# Designing a minibinder for a clostridial helix-turn-helix protein

The target is a DNA-binding helix-turn-helix protein from Clostridia, and the sequence used here may be a single domain of it. Its binding site spans helices and loops, combining a hydrophobic patch with serines, asparagines and several lysines.

Target sequence: MTILDRLFELMNERNLKPSQVTKDIGIANSSFSDWKKGKGSPSLDAVTKLAAYFNVSVDYIVNGIETTSLELSSQNEIVLIQNFRKLTPTLQSKLLIYLNGMVDALSPTVSTDIEKRLSV

Starting binder, 90 residues: SIEKLIEEEVEELLEEEDLGDYGMIEITSPEDKNIEYIFEIWNGKAYLSIYNKKTGEFSDEEVKFDFSFDKESSLENKDEIIEIFLKKIQ

Co-folded model of the target and the binder:
């Protein structure tokens, strides 16, 4: 999925047409057409404006990776991440092993190695 | 002339192999360099905008047709598209 494909998807989700977007953020009216035709690439300035306009990360526009921005929505999630960051790399790895084991125990079809370690 | 420019740009746009759901034309008025005419195809609809760069005035209007605005139908009705564009900018 290209940068342009993601931008068009964002526009569709918000019921916006490309000419409205170019007008609102102050980039050339032909920007999306030029990029579609391969007549250049979005500049850093354009990508920054588009990210702010759509309220998404620059990384989402450029790379399309949901894992580059994880929104924390509960107090428990915030505390978990804050405490995780305080651990040494060794303890972080151990915590991830235990966490994966708990998650795997909820799924009947995933690797059983951690389940064996948790048996009585 | 602006009529010739519109005819050429619309024909080129509608004949693009990868037109898909999006295409646009921007034409600077030969009569006033501050006036730009914008024709945009977006998700089966067409829009005509007139923008004055000097004043910032902007009009934007969906242009309605009796045919579906897909590649095959738009090519079939090219002359109607050109005529409506010309009529609107007068």
């Amino acid at each position: 999925m290209t940068i342009l494909d993601r931008l068009f998807e964002l526009m569709n989700e918000r019921n916006l047409k490309p000419s409205q977007v170019t007008k609102d953020i102050g980039i050339a009216n032909s920007s999306f057409s030029d990029w579609k035709k391969g007549k250049g690439s979005p500049s850093l300035d354009a990508v920054t404006k588009l990210a702010a306009y759509f309220n998404v990360s620059v990384d989402y526009i450029v790379n399309g990776i949901e894992t580059t921005s994880l929104e924390l929505s509960s107090q428990n999630e915030i505390v978990l991440i804050q405490n995780f960051r305080k651990l040494t790399p060794t303890l972080q790895s151990k915590l991830l092993i235990y966490l994966n084991g708990m998650v795997d125990a909820l799924s009947p079809t995933v690797s059983t190695d951690i389940e064996k370690r948790l048996s009585v | 002339s602006i009529e010739k420019l519109i005819e050429e740009e619309v024909e080129e746009l509608l004949e693009e192999e990868d037109l898909g759901d999006y295409g646009m034309i921007e034409i600077t008025s030969p009569e006033d360099k501050n006036i730009e005419y914008i024709f945009e195809i977006w998700n089966g609809k067409a829009y005509l905008s007139i923008y004055n760069k000097k004043t910032g005035e902007f009009s934007d209007e969906e242009v309605k047709f009796d045919f579906s605005f897909d590649k095959e139908s738009s090519l079939e009705n090219k002359d109607e598209i050109i005529e409506i564009f010309l009529k609107k900018i007068q």

The binder faces the site with a four-stranded sheet and nearby loops. Its Tyr22 and Trp42 cover the patch around target Phe8 and Pro18, while other sheet residues meet target Lys17, Ser19, Lys23 and Asn29. An acidic binder loop runs beside target Lys36 and Lys37.

All structures and outcomes here come from computational prediction, with no laboratory measurement behind them. Each variant is made from the best design so far and compared with it, and every mutation is in the binder.

## The sheet and the helices behind it

What happens when Tyr22Asn puts a small amide in place of a ring on the first strand? The mutation is expected to reduce affinity greatly. Tyr22 lies against target Phe8, Pro18, Phe32 and Ser33 and hydrogen-bonds to the Ser33 backbone. Asparagine keeps only the Phe8 contact and the hydrogen bond from its own backbone to target Lys36. It is probably too small and polar to cover the patch.

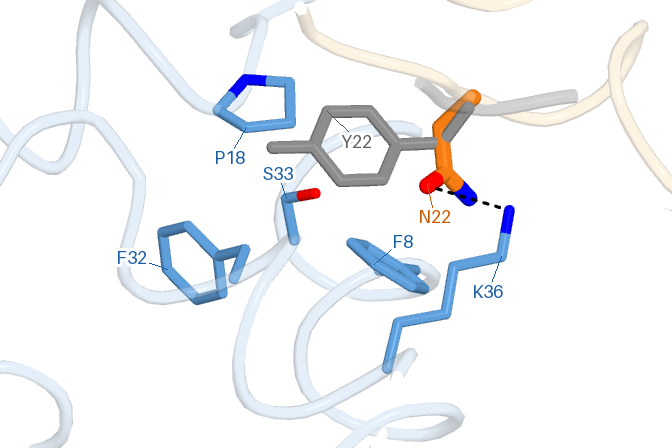
Tyr22Asn is shown with the old side chain in gray, the new one in orange, and target Phe8, Pro18, Phe32, Ser33 and Lys36 in blue. Dashes in these pictures mark polar contacts in a single prediction; the discussion ignores those that don't recur across predictions.

How does the binder fare with Tyr47Gln on the third strand and Asp60Trp on the fourth? The pair is computed to be unfavorable. Both original residues engage target Lys17, the tyrosine by packing and the aspartate through a salt bridge. Gln47 offers a hydrogen bond instead, and Trp60 finds no lasting contact. A looser hold on this lysine may be responsible, though this variant alone cannot separate the mutations.

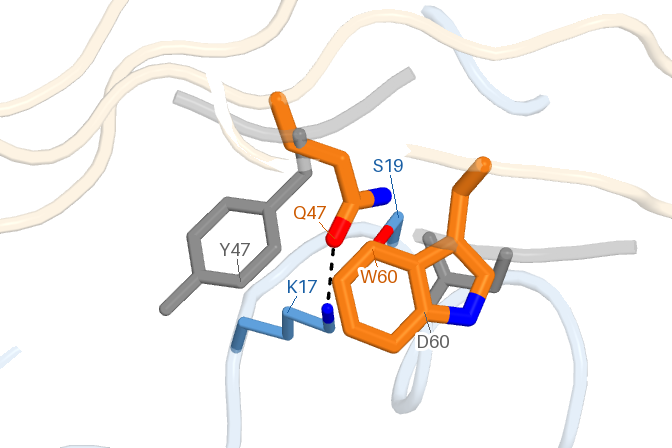
Tyr47Gln and Asp60Trp appear beside target Lys17 and Ser19.

Do Glu9Lys and Ser73Ala, in the first and second helices, make a difference? Predicted affinity stays about the same. Neither position has a steady contact with the target before or after. Binder Glu16 gains a salt bridge to target Lys36, without evident benefit.

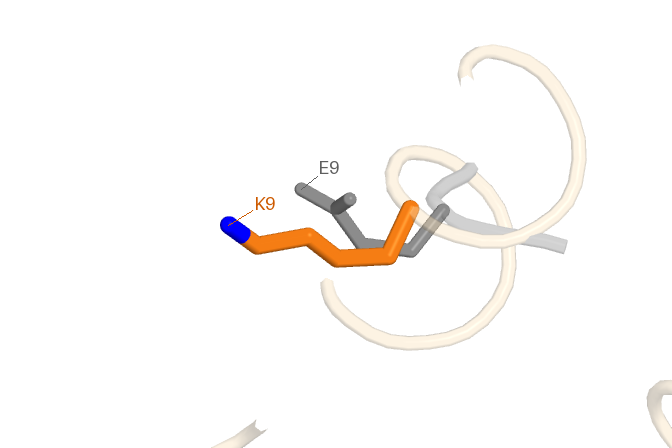
Glu9Lys is shown with no target residue near enough to draw.

## Around the hydrophobic patch

What about Glu26Ser on the first strand together with Trp42Leu on the second? This variant is expected to reduce affinity. Trp42 spreads across target Phe8, Met11, Asn12, Lys17 and Pro18 and hydrogen-bonds to the Leu16 backbone. Leucine loses that bond and no longer reaches Met11 or Asn12. Ser26, meanwhile, gives up the glutamate's hydrogen bond to target Asn29, so either mutation could contribute.

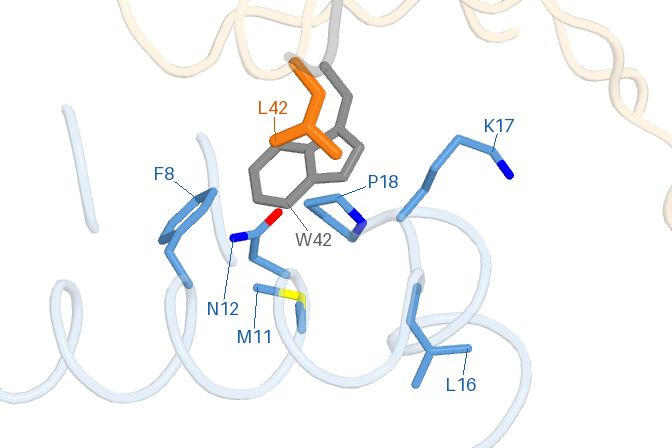
Trp42Leu faces target Phe8, Met11, Asn12, Leu16, Lys17 and Pro18.

What does Asp60Trp do on its own? It is computed to be roughly neutral. The salt bridge to target Lys17 gives way to packing against the same lysine, and binder Tyr51 and Phe58 gain contacts nearby. This suggests that the earlier pair suffers from Tyr47Gln, or from changing both partners of Lys17 at once.

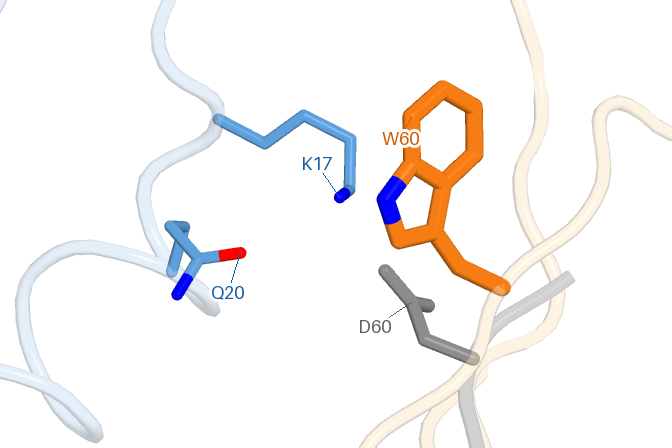
Asp60Trp is drawn with target Lys17 and Gln20.

Suppose Tyr22Leu is combined with Glu36Lys on the second strand: what follows? Little change in affinity is expected. Leucine lacks the tyrosine's hydrogen bond to target Ser33 but still covers Phe8, Pro18, Phe32 and Ser33, and it also leans on Lys36. Binder position 36 loses only a glancing contact with target Asn29. Set beside Tyr22Asn, this suggests that nonpolar coverage matters more at position 22 than the hydroxyl does.

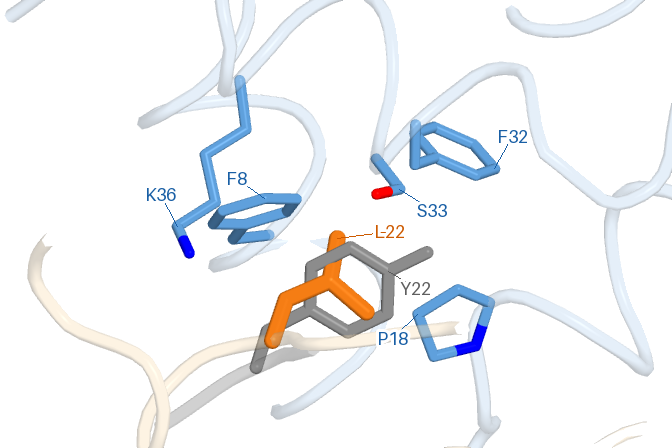
Tyr22Leu sits among target Phe8, Pro18, Phe32, Ser33 and Lys36.

## Across the sheet and out to the periphery

How do Met24Val and Glu40Ser, on the neighboring first and second strands, affect the design? Together they are computed to be strongly unfavorable. Met24 normally rests on target Asn29, Ser30 and Ser33, while Glu40 hydrogen-bonds to both the side chain and the backbone of target Ser19. The shorter replacements may fail to reach these partners, but the variant cannot be placed reliably on the target, so its contacts are unknown.

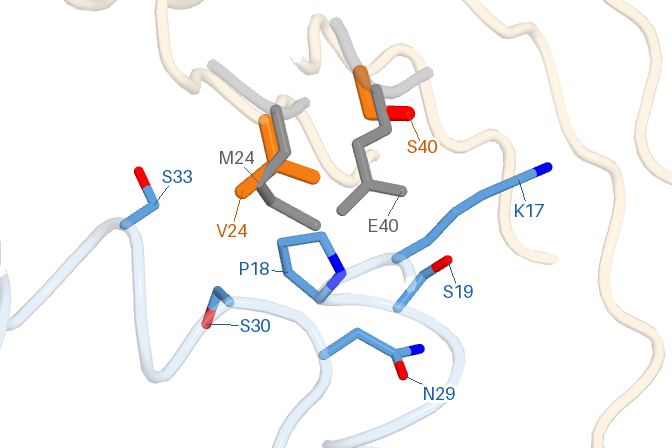
Met24Val and Glu40Ser are shown with target residues including Ser19, Asn29, Ser30 and Ser33.

Does it matter if Glu26Asp shortens an acidic side chain by one carbon? Affinity is expected to remain much the same. Aspartate stays against target Asn29 but loses the hydrogen bond, which therefore seems dispensable. That makes Trp42Leu the likelier cause of the earlier loss with Glu26Ser, although serine also gives up most of the packing.

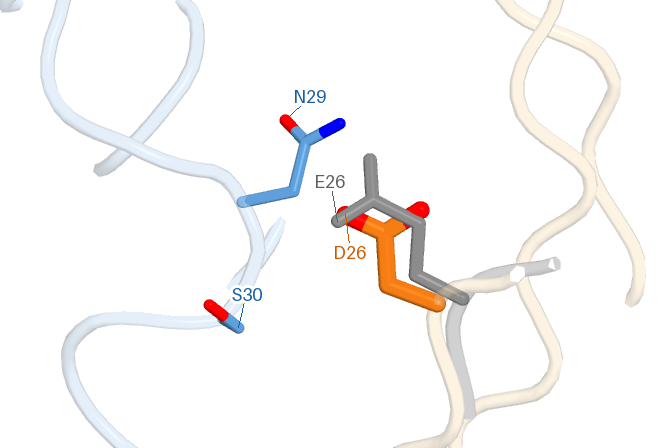
Glu26Asp lies near target Asn29 and Ser30.

What comes of Phe58Val and Asp60Glu, both on the fourth strand? The computed effect is negligible. Valine still meets target Lys23, and glutamate preserves the salt bridge to target Lys17. Each replacement appears to do enough of its predecessor's job, even though some contacts elsewhere fall away.

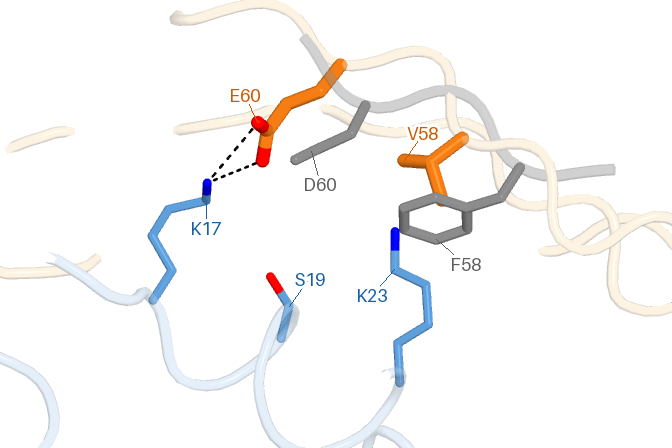
Phe58Val and Asp60Glu appear with target Lys17, Ser19 and Lys23.

And Ile27Leu on the first strand, paired with Gly44Lys in the loop after the second? These leave predicted affinity essentially unchanged. Both positions adjoin interface residues in sequence, yet neither engages the target steadily with its old or new residue. Side chains alternate between the faces of a strand, so neighbors can have very different roles.

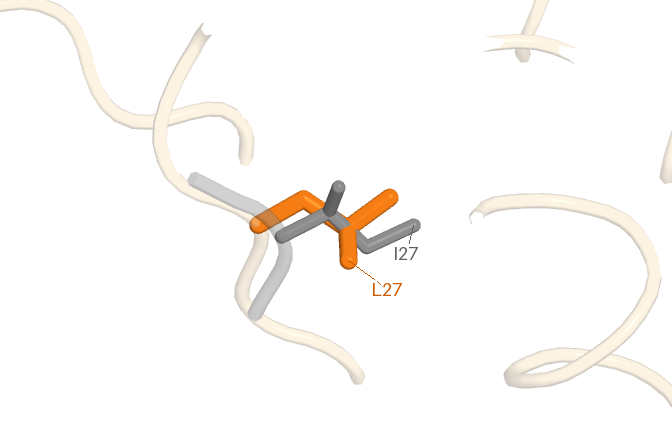
Ile27Leu has no target residue close enough to be drawn.

What if Glu40Gln and Trp42Gln place two glutamines on the second strand? A large reduction in affinity is expected. The mutations remove the carboxylate that bonds to target Ser19 and the broad ring that covers target Phe8 and Pro18. Losing both plausibly undermines the center of the interface, but the modelled arrangement is too uncertain to show what either glutamine does.

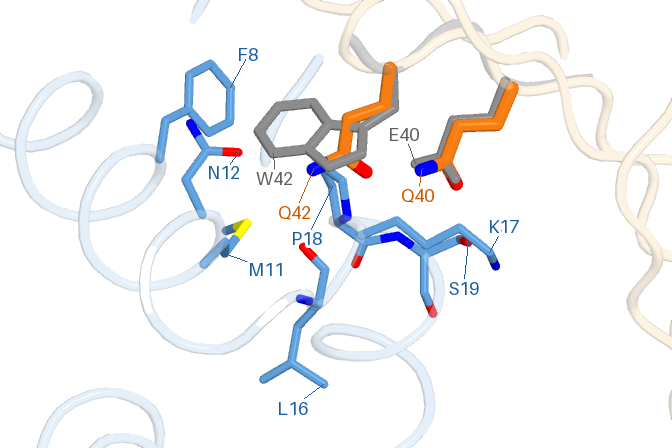
Glu40Gln and Trp42Gln are laid onto the earlier design's pose, near target residues including Phe8, Pro18 and Ser19.

Does reversing a charge in the second helix with Glu83Lys have an effect? It is computed to be about neutral. Neither side chain makes sustained contact with the target, and the starting binder remains the best design so far.

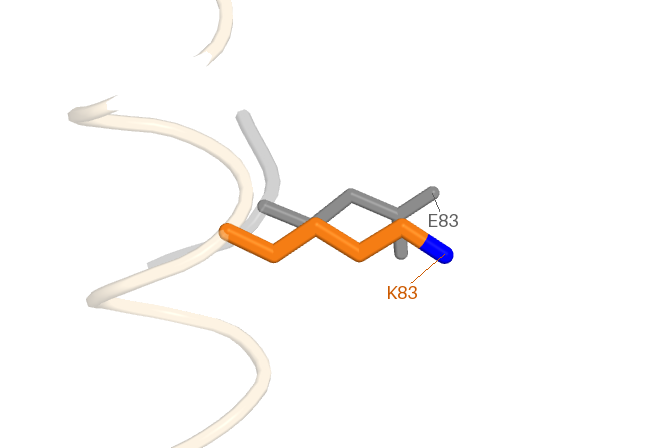
Glu83Lys is shown without target residues, as none lies close enough.

## The acidic loop and the outer strands

What happens when Asp18Asn removes a charge from the loop before the first strand? The mutation is expected to enhance affinity, and it is carried forward. Position 18 loses its backbone hydrogen bond to target Lys36, but the backbone of binder Glu17 takes up that role. Binder Glu16 adds a salt bridge to Lys36 and settles against target Lys37. The loop may fit better this way, although the same gains accompany the neutral Tyr22Leu and Glu36Lys pair, so contacts do not fully explain the result.

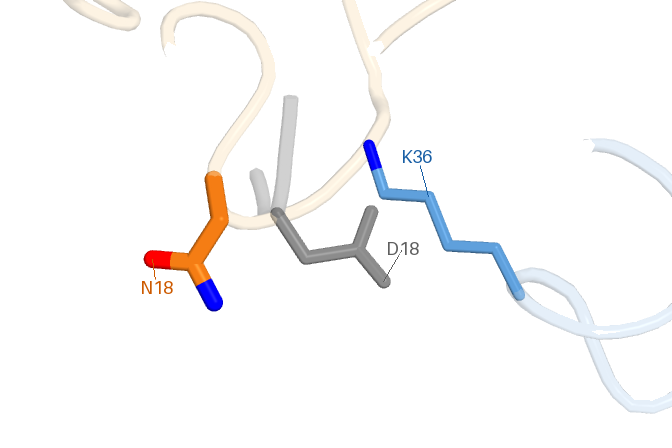
Asp18Asn is drawn beside target Lys36.

How does this design respond to larger rings on the third and fourth strands, through Tyr51Trp and Phe58Trp? The pair is computed to be favorable, and both join Asn18 in the best design so far. Beforehand, Tyr51 only grazes target Asn29 and Phe58 only grazes target Lys23. Trp51 now rests against Asn29, while Trp58 spans target Ser19 and Lys23. The broader rings probably fill space left open by the smaller ones, though their separate shares are unclear here.

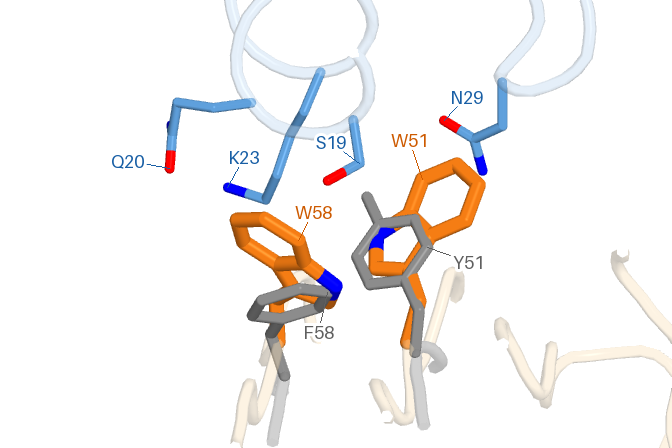
Tyr51Trp and Phe58Trp face target Ser19, Gln20, Lys23 and Asn29.

## The center of the interface and its flanks

What does the nonpolar substitution Glu40Leu do on the second strand? It is expected to reduce affinity. Leucine makes contact with target Lys17 and Pro18, but its side chain cannot form the glutamate's hydrogen bonds to Ser19. The new packing apparently does not repay the loss of a polar partner for that serine.

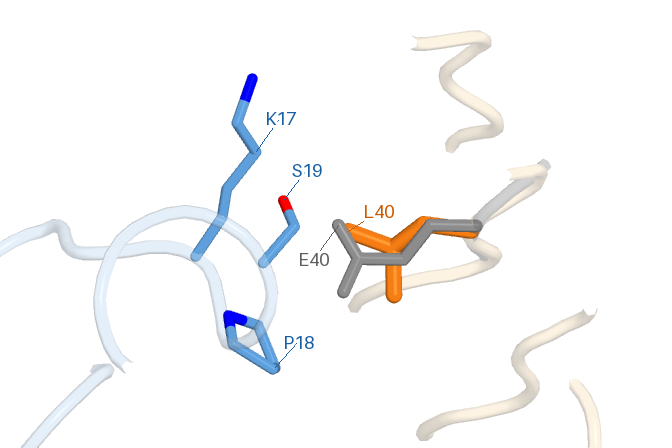
Glu40Leu is shown with target Lys17, Pro18 and Ser19.

How do Tyr22His and Met24Arg fare together on the first strand? The computed result is very unfavorable. Histidine keeps the tyrosine's packing partners but loses the hydrogen bond to the target Ser33 backbone. Arginine stays against target Asn29 and bonds to its backbone, while leaving Ser30 and Ser33. Since Leu22 is tolerated without the Ser33 bond, likelier causes are histidine's greater polarity or arginine's fit and charge near a lysine-rich site.

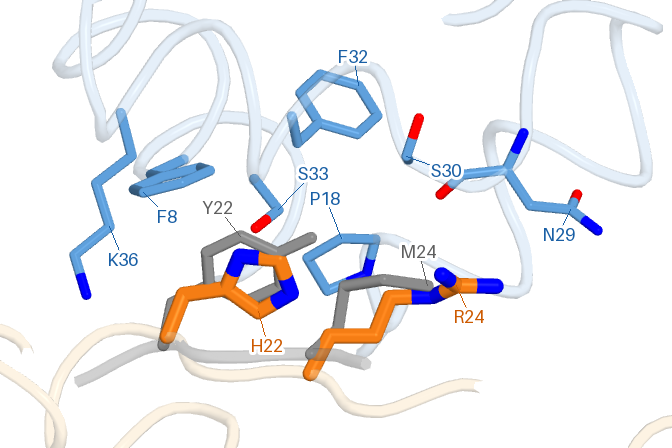
Tyr22His and Met24Arg appear with target residues including Phe8, Pro18, Asn29 and Ser33.

What follows from Glu16Asp and Leu19Met in the acidic loop? Affinity is expected to fall. Glu16 forms salt bridges with target Lys36 and Lys37, whereas aspartate merely brushes Lys37. The backbones of binder Met19 and Asn18 gain hydrogen bonds to Lys36 as Glu17 loses its own. The shorter reach of aspartate is a plausible cause, though the methionine may also contribute.

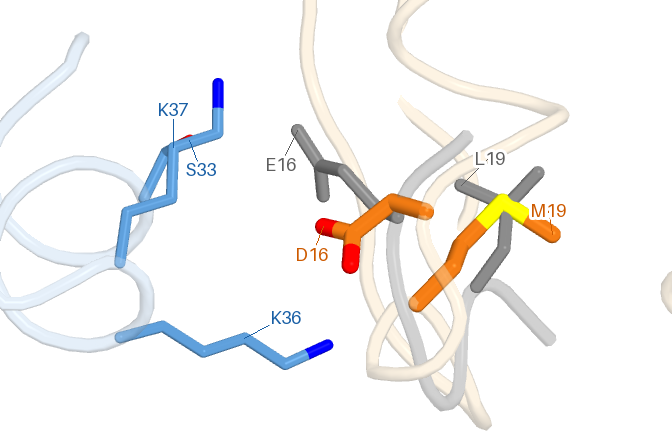
Glu16Asp and Leu19Met lie near target Ser33, Lys36 and Lys37.

What if Trp58Phe restores the original ring while Ser74Leu alters the second helix? This combination is computed to be unfavorable. Phenylalanine still meets target Lys23 but no longer covers Ser19, and position 74 has no stable target contact in either form. This supports a role for the larger ring at position 58, without excluding an indirect effect of Ser74Leu.

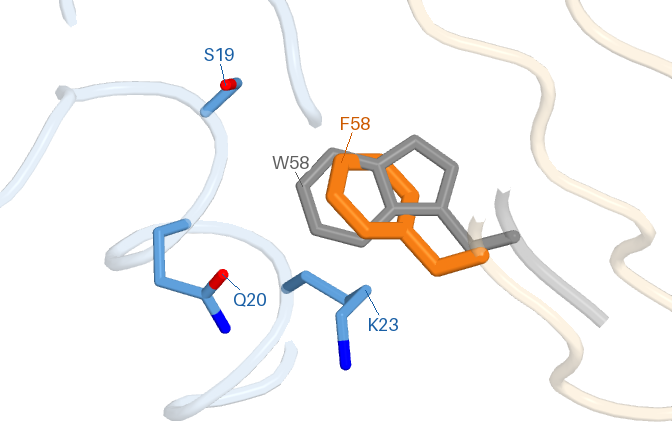
Trp58Phe is drawn with target Ser19, Gln20 and Lys23.

What does Trp42Ala do by leaving just a methyl group at this second-strand position? It is expected to reduce affinity sharply. Alanine scarcely reaches target Lys17 and Pro18, and it loses Phe8, Met11, Asn12 and the hydrogen bond to the Leu16 backbone. Binder Tyr22 and Met24 also lose interactions with target Ser33. As a lone mutation, it is the clearest evidence that Trp42 acts as an anchor.

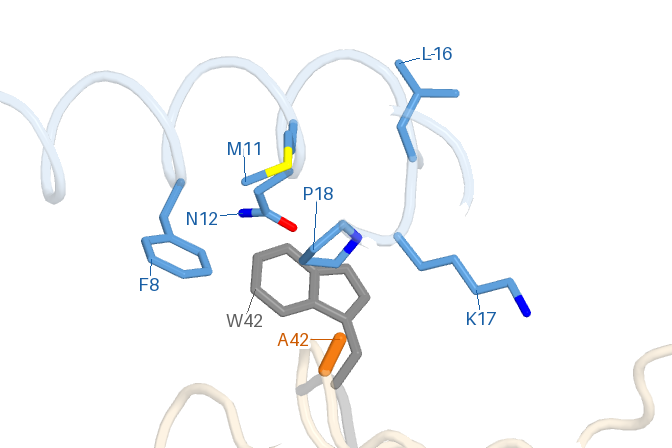
Trp42Ala faces target Phe8, Met11, Asn12, Leu16, Lys17 and Pro18.

## The whole interface

The best design overall carries Asp18Asn, Tyr51Trp and Phe58Trp. Its interface is modelled with confidence, and the mutations together are expected to enhance affinity over the starting binder.

Final sequence: SIEKLIEEEVEELLEEENLGDYGMIEITSPEDKNIEYIFEIWNGKAYLSIWNKKTGEWSDEEVKFDFSFDKESSLENKDEIIEIFLKKIQ

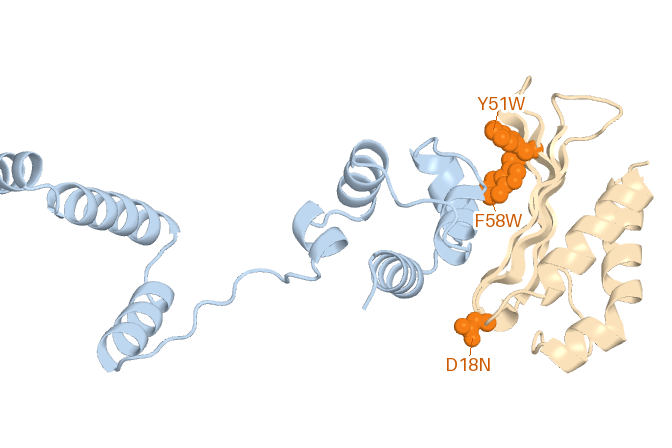
The final complex has the target in pale blue and the binder in pale orange, with side chains that differ from the start as orange spheres.

The predictions favor a binder that covers the patch around target Phe8 and Pro18 with substantial hydrophobic side chains. Tryptophan suits position 42, where it supplies both a broad surface and a hydrogen bond to the target backbone. Position 22 accepts tyrosine or leucine. Beside them, glutamate is favored at position 40 as a partner for target Ser19. Methionine is the safest choice at 24, although its replacements are seen only alongside other mutations.

Around this center, the predictions favor tryptophans at 51 and 58, against target Asn29, Ser19 and Lys23. In the loop, they favor asparagine at 18 and a long acidic side chain at 16 that reaches target Lys36 and Lys37. Binder Tyr47 seems worth keeping against target Lys17, while positions 26 and 60 allow some variation, and variants that change only residues off the interface make little difference.

The changes to avoid, by these predictions, are shrinking Trp42, placing a small polar residue at 22, and removing the hydrogen-bonding side chain at 40. Shortening Glu16 or Trp58 in the final design also looks risky.